# Editing an antibody against a Methanococcus protein

The starting design is an antibody Fv whose heavy chain (HC) and light chain (LC) meet around a glycine-rich loop of its target, the dinitrogenase iron-molybdenum cofactor biosynthesis domain-containing protein of Methanococcus maripaludis.

Target: MRIAIASEGKDSNSEISSAAARAPYFLIYEDNKLIEAMKNPFAIGGGGAGWSVAHIMAKNKVDLFIAGKIGENLESALKGKNITFKEESGKKVSDIFEKM

Starting design: VH: EVQLVQSGAEVKKPGASVKVSCEASGYNFTDSIINWVRQATGQGPEWMGWMYPENDYTGYAQKFQGRVTLTGDTSISTAYMELSSLRSEDTAVYYCARRTVSKDPDLAGSFDLWGRGTLVTVSS VL: DIVMTQSPSILSASVGDRVTITCRASQTVNDYLAWYQQKPAEAPKLLIYKTSNLYSGVPSRFSGSGSGTEFTLTISSLQPDDFGIYYCQQFFGPSFNFGQGTKVEIK

Predicted complex (target, then binder):
């Protein structure tokens, strides 16, 4: 199972980002192990970041996308790619895996 | 000193492939997306796709999906566009262009730096 | 895909004229609209970004306006260096389409 988490930083101690498609980083986990700290090229500028980010998530075979807040455009784009999503506000990335 | 330097003109036969290079200098190649745009004589520019050098992620225009491959080599700060199954309609100048690296959110996302273009001629 | 349509296709004008070029999007692009100038045998050069902001080094006689689906580029007093082809581009995404161009030529 691949999980992508919108993150304010590069590691698991970072806060989960509420900027969602505009988050500075996406941390990609496979079977609860960090496999990539992806710098987000759509964090700043242009429109339609949700579509571009959903495309990147699909290319990485992401099953679940987690952010502090997920807006309508990103939600629609994730649904169109059959990617499940969840909001987790006020938490660190590591909090997602605490029962390990 | 900030520039994108493209490979030279190419002449190809229908059915062949072409690979155009775009070398970045004067800025950190992995900081920004490279876009590819082509322009046939007397026509407007046509956006083909983007590639992010940091991780080789791509997005393609639907028209070119399946025929175009965008790649990068960070060791030599170079992006590549490969177009396969060439037809005479693919005769055009092919440009690489940088998505802005500005922290100004209004300027960010626009194409502020372009290569000089590479003429690709497809003829039988 | 968002289709970008410019008018007119060709505009004949004299030095000193006020010139207006329009760009229409097939659906809203909000204000994510740029204008480029292209001289013969050169790449396009960015003139205006996000509808109305002048790019560095662009003369103040250039201005842009609009929102949503309808945008204009205005040259308040045409100069000899301003003859060329002008393109709009939406960068709302997910495609980043250009208009077909407007050629501004000497009358």
């Amino acid at each position: 199972m691949r999980i992508a988490i919108a993150s304010e930083g590069k590691d698991s101690n970072s806060e989960i980002s509420s900027a969602a498609a505009r988050a500075p980083y996406f941390l990609i986990y496979e079977d609860n192990k960090l496999i990539e700290a992806m710098k987000n090229p759509f964090a700043i500028g242009g429109g339609g970041a949700g579509w571009s980010v959903a495309h990147i998530m699909a290319k990485n075979k992401v099953d679940l996308f987690i952010a502090g807040k997920i807006g309508e455009n990103l939600e629609s784009a994730l649904k169109g790619k059959n990617i499940t999503f969840k909001e987790e506000s006020g938490k660190k990335v590591s909090d997602i895996f605490e029962k390990m | 000193e900030v520039q994108l330097v493209q490979s030279g003109a190419e002449v190809k036969k229908p059915g062949a492939s072409v690979k155009v290079s775009c070398e970045a200098s004067g800025y950190n190649f992995t900081d920004s997306i490279i876009n590819w745009v082509r322009q046939a004589t007397g026509q407007g520019p046509e956006w083909m796709g983007w590639m992010y050098p940091e991780n080789d992620y791509t997005g393609y225009a639907q028209k070119f999906q399946g025929r175009v491959t965008l790649t990068g080599d960070t060791s030599i700060s170079t992006a590549y566009m490969e177009l396969s199954s060439l037809r005479s309609e693919d005769t055009a100048v092919y440009y690489c262009a940088r998505r802005t690296v500005s922290k100004d959110p209004d300027l960010a996302g626009s194409f502020d730096l372009w290569g000089r273009g590479t003429l690709v001629t497809v003829s039988s | 895909d968002i289709v970008m349509t410019q008018s007119p296709s060709i505009l004949s004008a004299s030095v000193g004229d006020r010139v207006t070029i329009t760009c229409r999007a097939s659906q809203t692009v909000n204000d994510y609209l740029a204008w480029y100038q292209q001289k013969p045998a050169e790449a396009p050069k960015l003139l205006i970004y996000k509808t109305s902001n002048l790019y560095s080094g662009v003369p103040s006689r250039f201005s842009g306006s609009g929102s949503g689906t309808e945008f204009t580029l205005t040259i308040s007093s045409l100069q000899p260096d301003d003859f060329g082809i002008y393109y709009c581009q939406q960068f709302f995404g997910p495609s980043f389409n250009f208009g077909q161009g407007t050629k501004v030529e000497i009358k």

All structures and outcomes here are computed, not measured, and real binding may differ. Numbering is sequential along each chain. Binder residues carry HC or LC, and all others are the target's.

HC I33, HC W50 and HC Y52 cover P41 and F42, while HC Y57 lies against M38 and I56. HC R99, HC A108, LC Y32, LC F91 and LC F92 line the loop from I44 to G48, whose glycines offer only backbone to grip. Each trial edits the baseline, the best design so far.

## The glycine loop and its flanks

Is predicted binding better or worse with HC R99->P/LC F91->E? Most likely neither, so the baseline stays. Proline gives up arginine's hydrogen bonds to the backbone of P41, I44 and G45 and rests on G46, but it also removes a positive charge near R22, which may compensate. The backbone bond from LC 91 moves from G47 to G48.

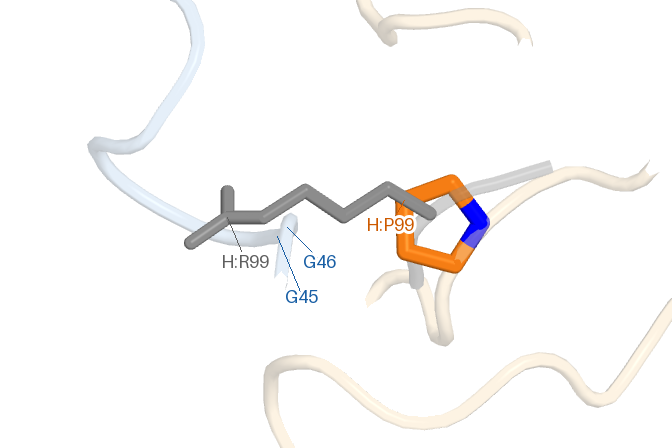
HC R99->P beside G45 and G46, with the old binder laid onto the new pose, the old side chain gray, the new one orange and target residues blue. Here and below, any dashes link polar atoms that lie close in one sampled model; the text follows the consensus of the predictions, so the two can differ.

Gain, loss or no change from HC Y52->F/HC Y57->F/LC F92->Q? A predicted loss. The variant cannot be placed reliably, so its contacts are unknown. Phenylalanine lacks the hydroxyl with which HC Y57 can bond to E36 and N60, but nothing singles out that edit.

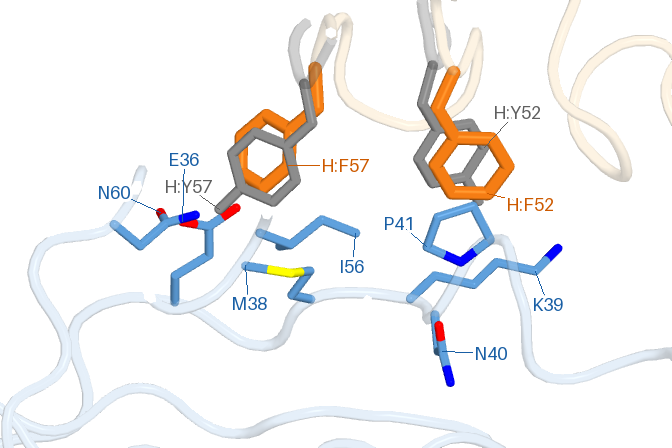
HC Y57->F and HC Y52->F with target residues including E36, P41 and N60.

Is the expected effect of HC T58->I/HC P105->V/LC Y32->R on affinity positive, negative or null? Strongly negative, with no dependable pose. In the baseline, HC T58 bonds to H55 through its backbone and LC Y32 lies on G46 and G47. Trading that flat ring for a flexible, charged chain may suit the glycines poorly.

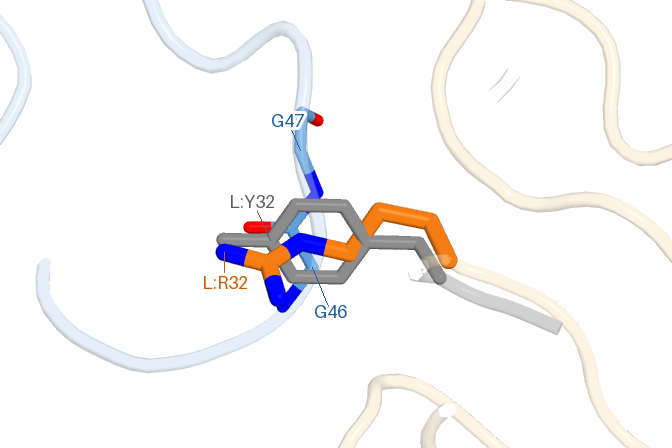
LC Y32->R near G46 and G47, with the variant laid onto the earlier pose.

Following HC E54->K/HC T58->N, how does the binder compare with the baseline? It is predicted to bind far worse, and its placement is uncertain. HC E54 grazes K39, so a lysine there might repel it, though the edit at HC 58 could matter as much.

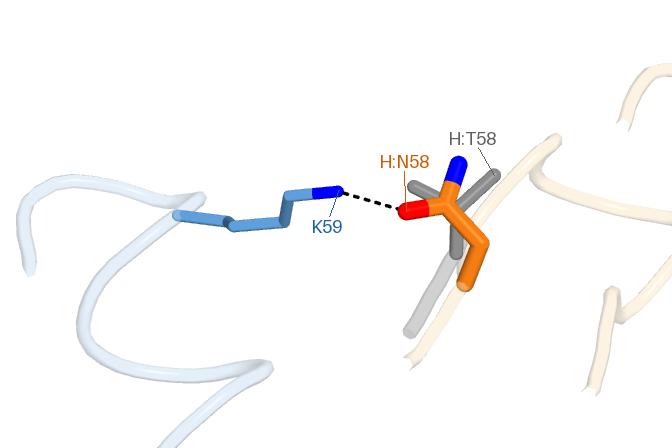
HC T58->N beside K59.

## CDR-H3 and the surface from K39 to G47

Does modelled binding get worse or better with HC P105->R/HC A108->G/LC F91->L? Better, most likely, and all three edits enter the baseline. HC G108 loses alanine's packing on I44 and its backbone bond to G46, while HC K103 and HC D106 settle against I44. HC R105 makes no lasting contact, and LC L91 keeps the backbone bond to G47. CDR-H3 may be rearranging around I44, but no single edit can be credited.

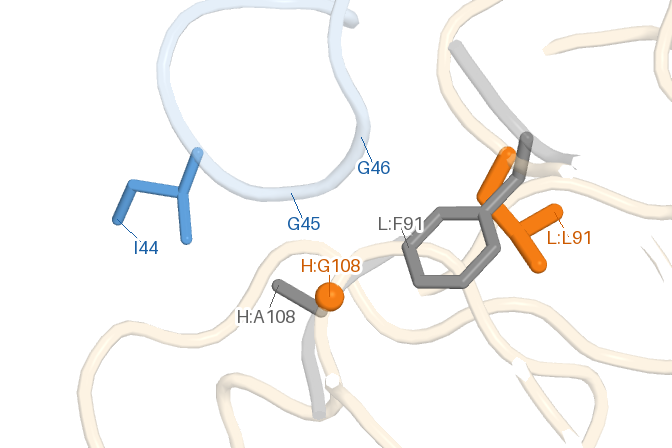
HC A108->G and LC F91->L beside I44, G45 and G46.

Should we expect gain, loss or no change from HC E54->S/HC Y57->K/HC G109->N? A large loss, with no trustworthy pose. The baseline has HC E54 against K39, HC Y57 on M38 and I56, and HC G109 skimming G45 and G46. A charged lysine plausibly fits the nonpolar M38 and I56 badly.

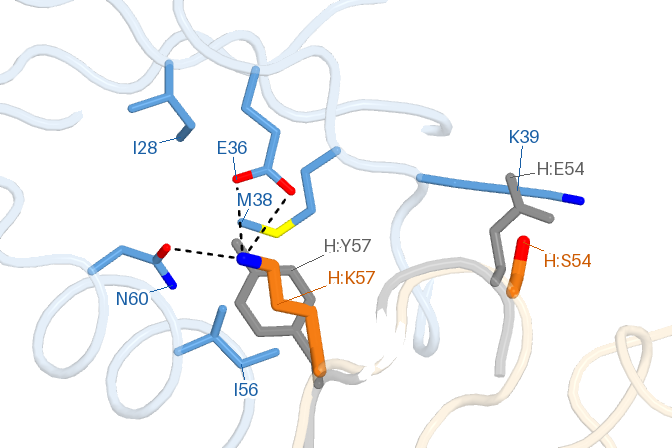
HC Y57->K and HC E54->S with target residues including M38, K39 and I56.

Is the effect of HC T100->M/HC S102->T on predicted affinity positive, negative or null? Positive, and both are carried forward. Before and after, HC 100 has no stable contact and HC 102 only brushes I44. Elsewhere, HC R99 regains its bond to the G45 backbone, LC Y32 bonds to the G46 backbone and LC F92 meets W51. The benefit seems indirect, perhaps through loop shape.

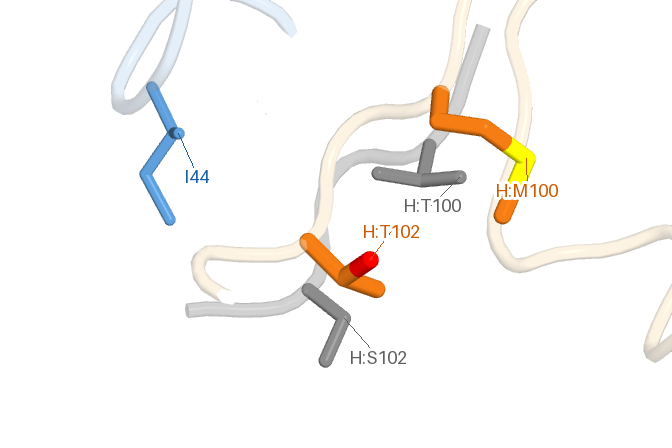
HC S102->T and HC T100->M shown with I44.

After HC T102->G/HC G108->A, how does binding compare with the baseline? It is expected to be far weaker, and no clear pose emerges. HC G108 by now bonds to G46, backbone to backbone. Alanine makes that bond in the starting design, so any harm from its methyl group would depend on the edited surroundings. Glycine at HC 102 might also loosen the loop.

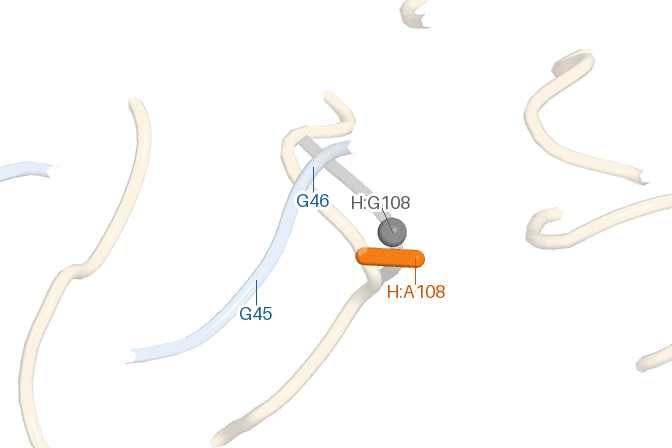
HC G108->A beside G45 and G46.

Can you tell whether HC G109->P/LC L91->W makes binding worse or better? Much worse, the prediction says, and the new contacts are unresolved. HC G109 sits by G45 and G46, and LC L91 bonds to G47. Rigid proline or bulky tryptophan could obstruct this close approach of backbones.

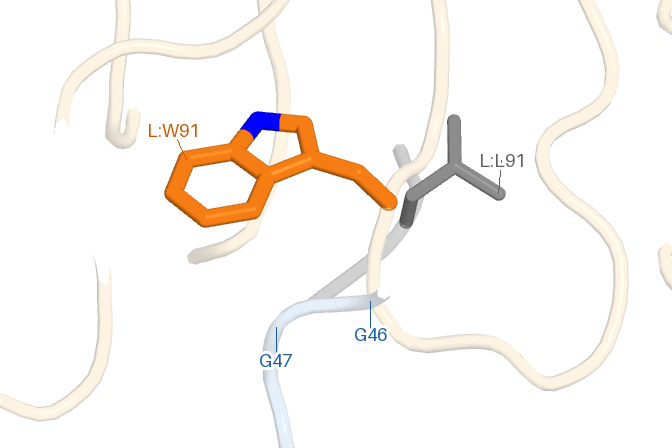
LC L91->W beside G46 and G47.

## The light chain along G46 to W51

Gain, loss or no change from HC Y52->W/HC K103->E/LC Y32->D? A computed loss. HC W52 adds contact with N40, HC E103 stays on I44, and HC E54 forms a salt bridge with K39. However, LC D32 holds only G47, where tyrosine also holds G46, and the bonds from HC R99 to G45 and LC L91 to G47 vanish. Losses along the glycine loop may outweigh the additions.

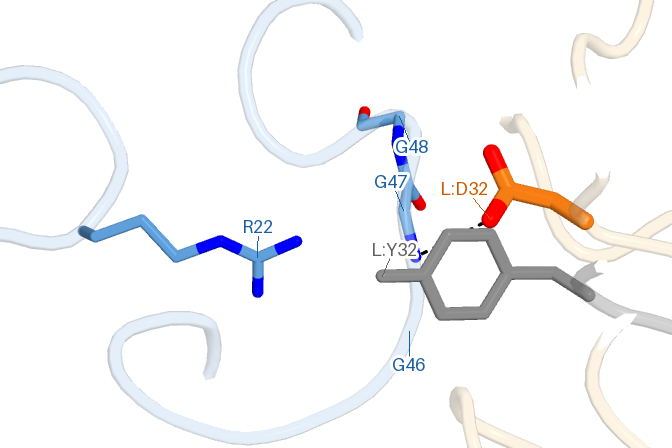
LC Y32->D with R22, G46, G47 and G48.

Is HC G59->R/LC Y32->T/LC G93->N positive, negative or null for modelled affinity? Negative. HC R59 reaches H55 and LC N93 reaches W51, both new contacts. Yet the smaller LC T32 loses the bond to G46 and the packing on G47, and HC W50 leaves P41 and I56. Again, new contacts appear not to repay lost ones.

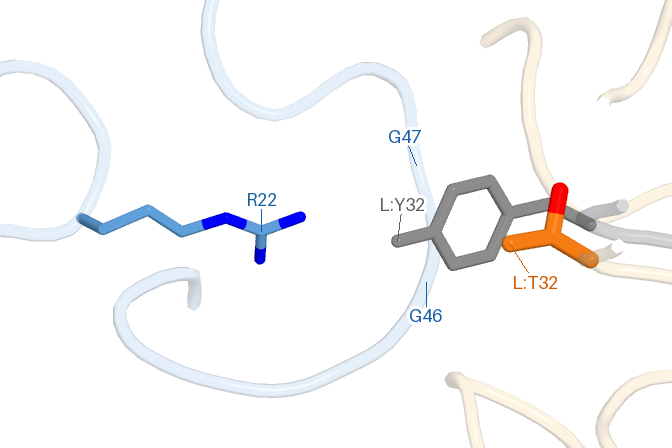
LC Y32->T with R22, G46 and G47.

Following HC D104->E/LC F92->M, how does the binder compare with the baseline? It is predicted to bind better and becomes the new baseline. LC M92 keeps the contact with G47 and the backbone bond to G48, but not phenylalanine's packing on G48 and W51. Neither acid at HC 104 touches the target consistently. The contacts do not explain this gain.

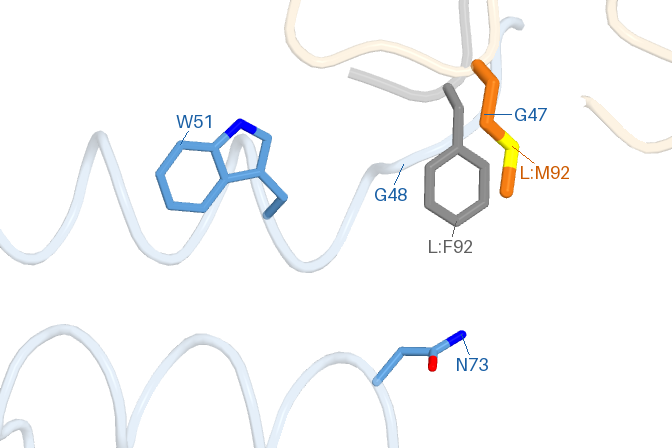
LC F92->M with G47, G48, W51 and N73.

## The M38 and I56 patch and the neighbouring loop

Is binding expected to get worse or better with HC Y57->L/HC T58->A/HC V101->Y? Worse, most likely. Leucine stays on M38 and I56 but cannot make tyrosine's bonds to E36 and N60. HC A58 exchanges a bond to K59 for a backbone bond to H55. The larger HC Y101 presses on K39 and P41, and HC N55 loses its bond to the K39 backbone. This trial alone cannot separate these effects.

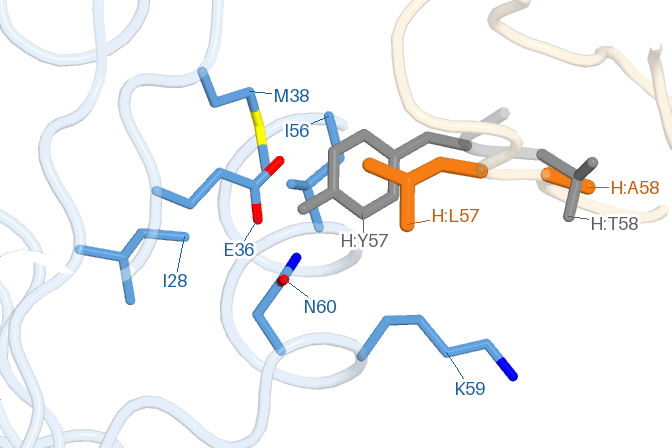
HC Y57->L and HC T58->A with target residues including M38, I56 and K59.

Gain, loss or no change from HC G109->N/LC L91->F? Essentially no predicted change, so neither is kept. HC N109 skims the loop, and the backbone bond from LC 91 shifts from G47 to G48. HC G108 and LC M92 lose their backbone bonds, perhaps offset by new bonds from HC R99 to P41 and I44. Asparagine's tolerance here suggests that its earlier poor showing owes more to HC E54->S/HC Y57->K.

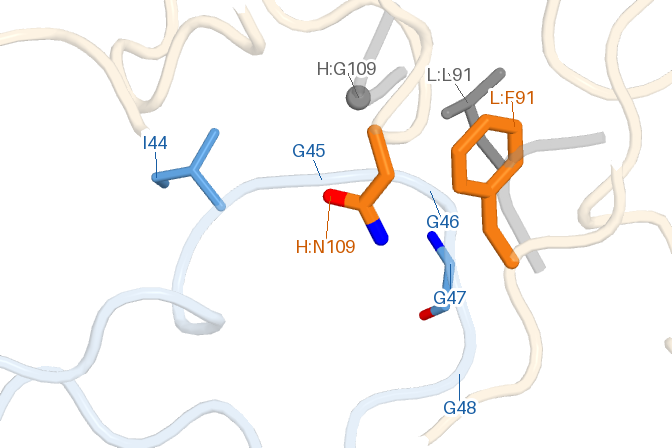
HC G109->N and LC L91->F along I44 to G48.

Is the computed effect of HC R99->S/HC D106->S/LC Y32->D on affinity positive, negative or null? Strongly negative. The short serines give up packing on F42 and I44 respectively, and LC D32 again abandons G46. The backbone bonds from HC G108 to G46 and LC M92 to G48 also go, suggesting that both chains loosen their hold on the loop.

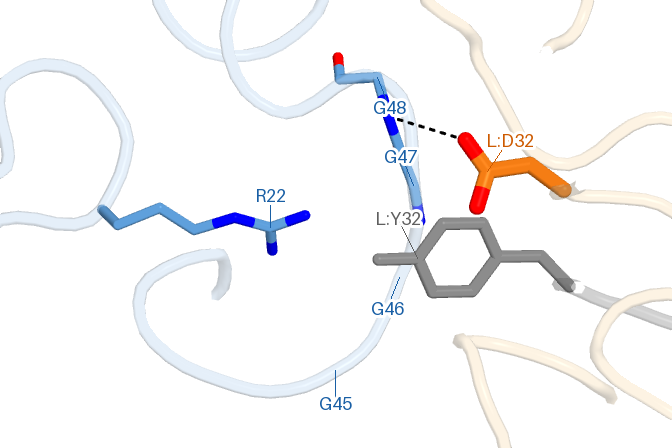
LC Y32->D with R22 and G45 to G48.

With HC Y57->L/LC F96->L, how does the binder compare with the baseline? It is expected to bind better, and both edits are kept. HC L57 gives up the bonds to E36 and N60 and nestles among M38, P41 and I56, a nonpolar patch that plausibly suits leucine. HC R99 gains a bond to the I44 backbone. LC 96 has no persistent contact before or after, but may act indirectly. The earlier loss with HC L57 therefore probably depends on its companion edits.

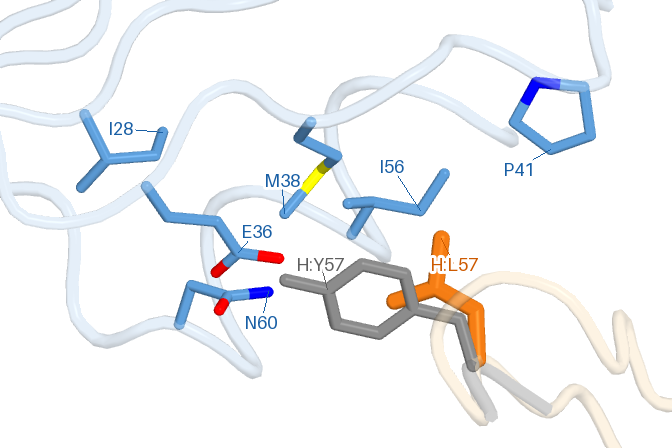
HC Y57->L with target residues including M38, P41 and I56.

Does HC G59->Y/HC T102->F make predicted binding worse or better? Worse, most likely. HC Y59 lies on W51 and H55, where glycine only grazes H55, and HC F102 still just brushes I44. The bonds from HC R99 to G45 and HC G108 to G46 disappear, so the added bulk may shift CDR-H3 on the loop.

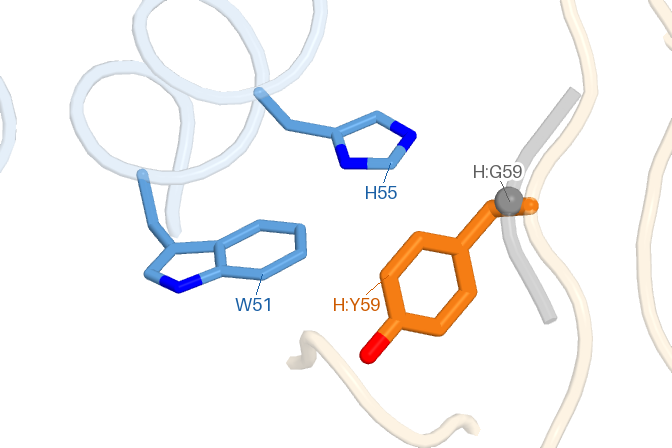
HC G59->Y beside W51 and H55.

## The whole interface

The best design overall carries HC Y57->L/HC T100->M/HC S102->T/HC D104->E/HC P105->R/HC A108->G and LC F91->L/LC F92->M/LC F96->L. It is predicted to bind far better than the start, and its interface is modelled with confidence.

Final design: VH: EVQLVQSGAEVKKPGASVKVSCEASGYNFTDSIINWVRQATGQGPEWMGWMYPENDLTGYAQKFQGRVTLTGDTSISTAYMELSSLRSEDTAVYYCARRMVTKERDLGGSFDLWGRGTLVTVSS VL: DIVMTQSPSILSASVGDRVTITCRASQTVNDYLAWYQQKPAEAPKLLIYKTSNLYSGVPSRFSGSGSGTEFTLTISSLQPDDFGIYYCQQLMGPSLNFGQGTKVEIK

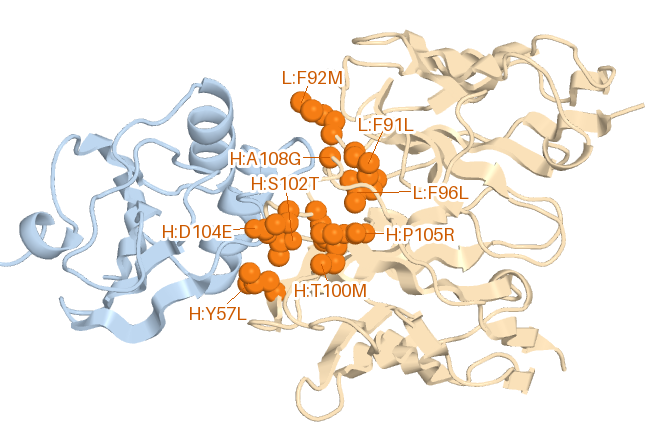
The final complex, with the target pale blue, the binder pale orange and side chains that differ from the start as orange spheres.

Because every trial combines edits, the preferences of single positions are inferences. Above all, the predictions favor a close fit to the glycine loop. HC G108, LC L91 and LC M92 pair their backbones with G46, G47 and G48, and the ring of LC Y32 covers G46 and G47 while the residue bonds to R22. HC K103 and HC D106 rest on I44. HC R99 supplies a long hydrogen-bond donor for the backbone of I44 and G45, although one variant with proline there holds level.

Beside the loop, they favor nonpolar and aromatic side chains: HC I33, HC W50 and HC Y52 over P41 and F42, and leucine at HC 57 against M38 and I56. Polar residues finish the edge, with HC E54 and HC N55 at K39 and HC T58 at K59.

The predictions disfavor every variant that replaces LC Y32, HC Y52, HC E54 or HC T58, or enlarges HC G59. Lysine at HC 57, and proline at HC 109 paired with tryptophan at LC 91, also accompany large predicted losses. Extra contacts at the edge seem a poor trade when they cost hydrogen bonds to the glycine loop.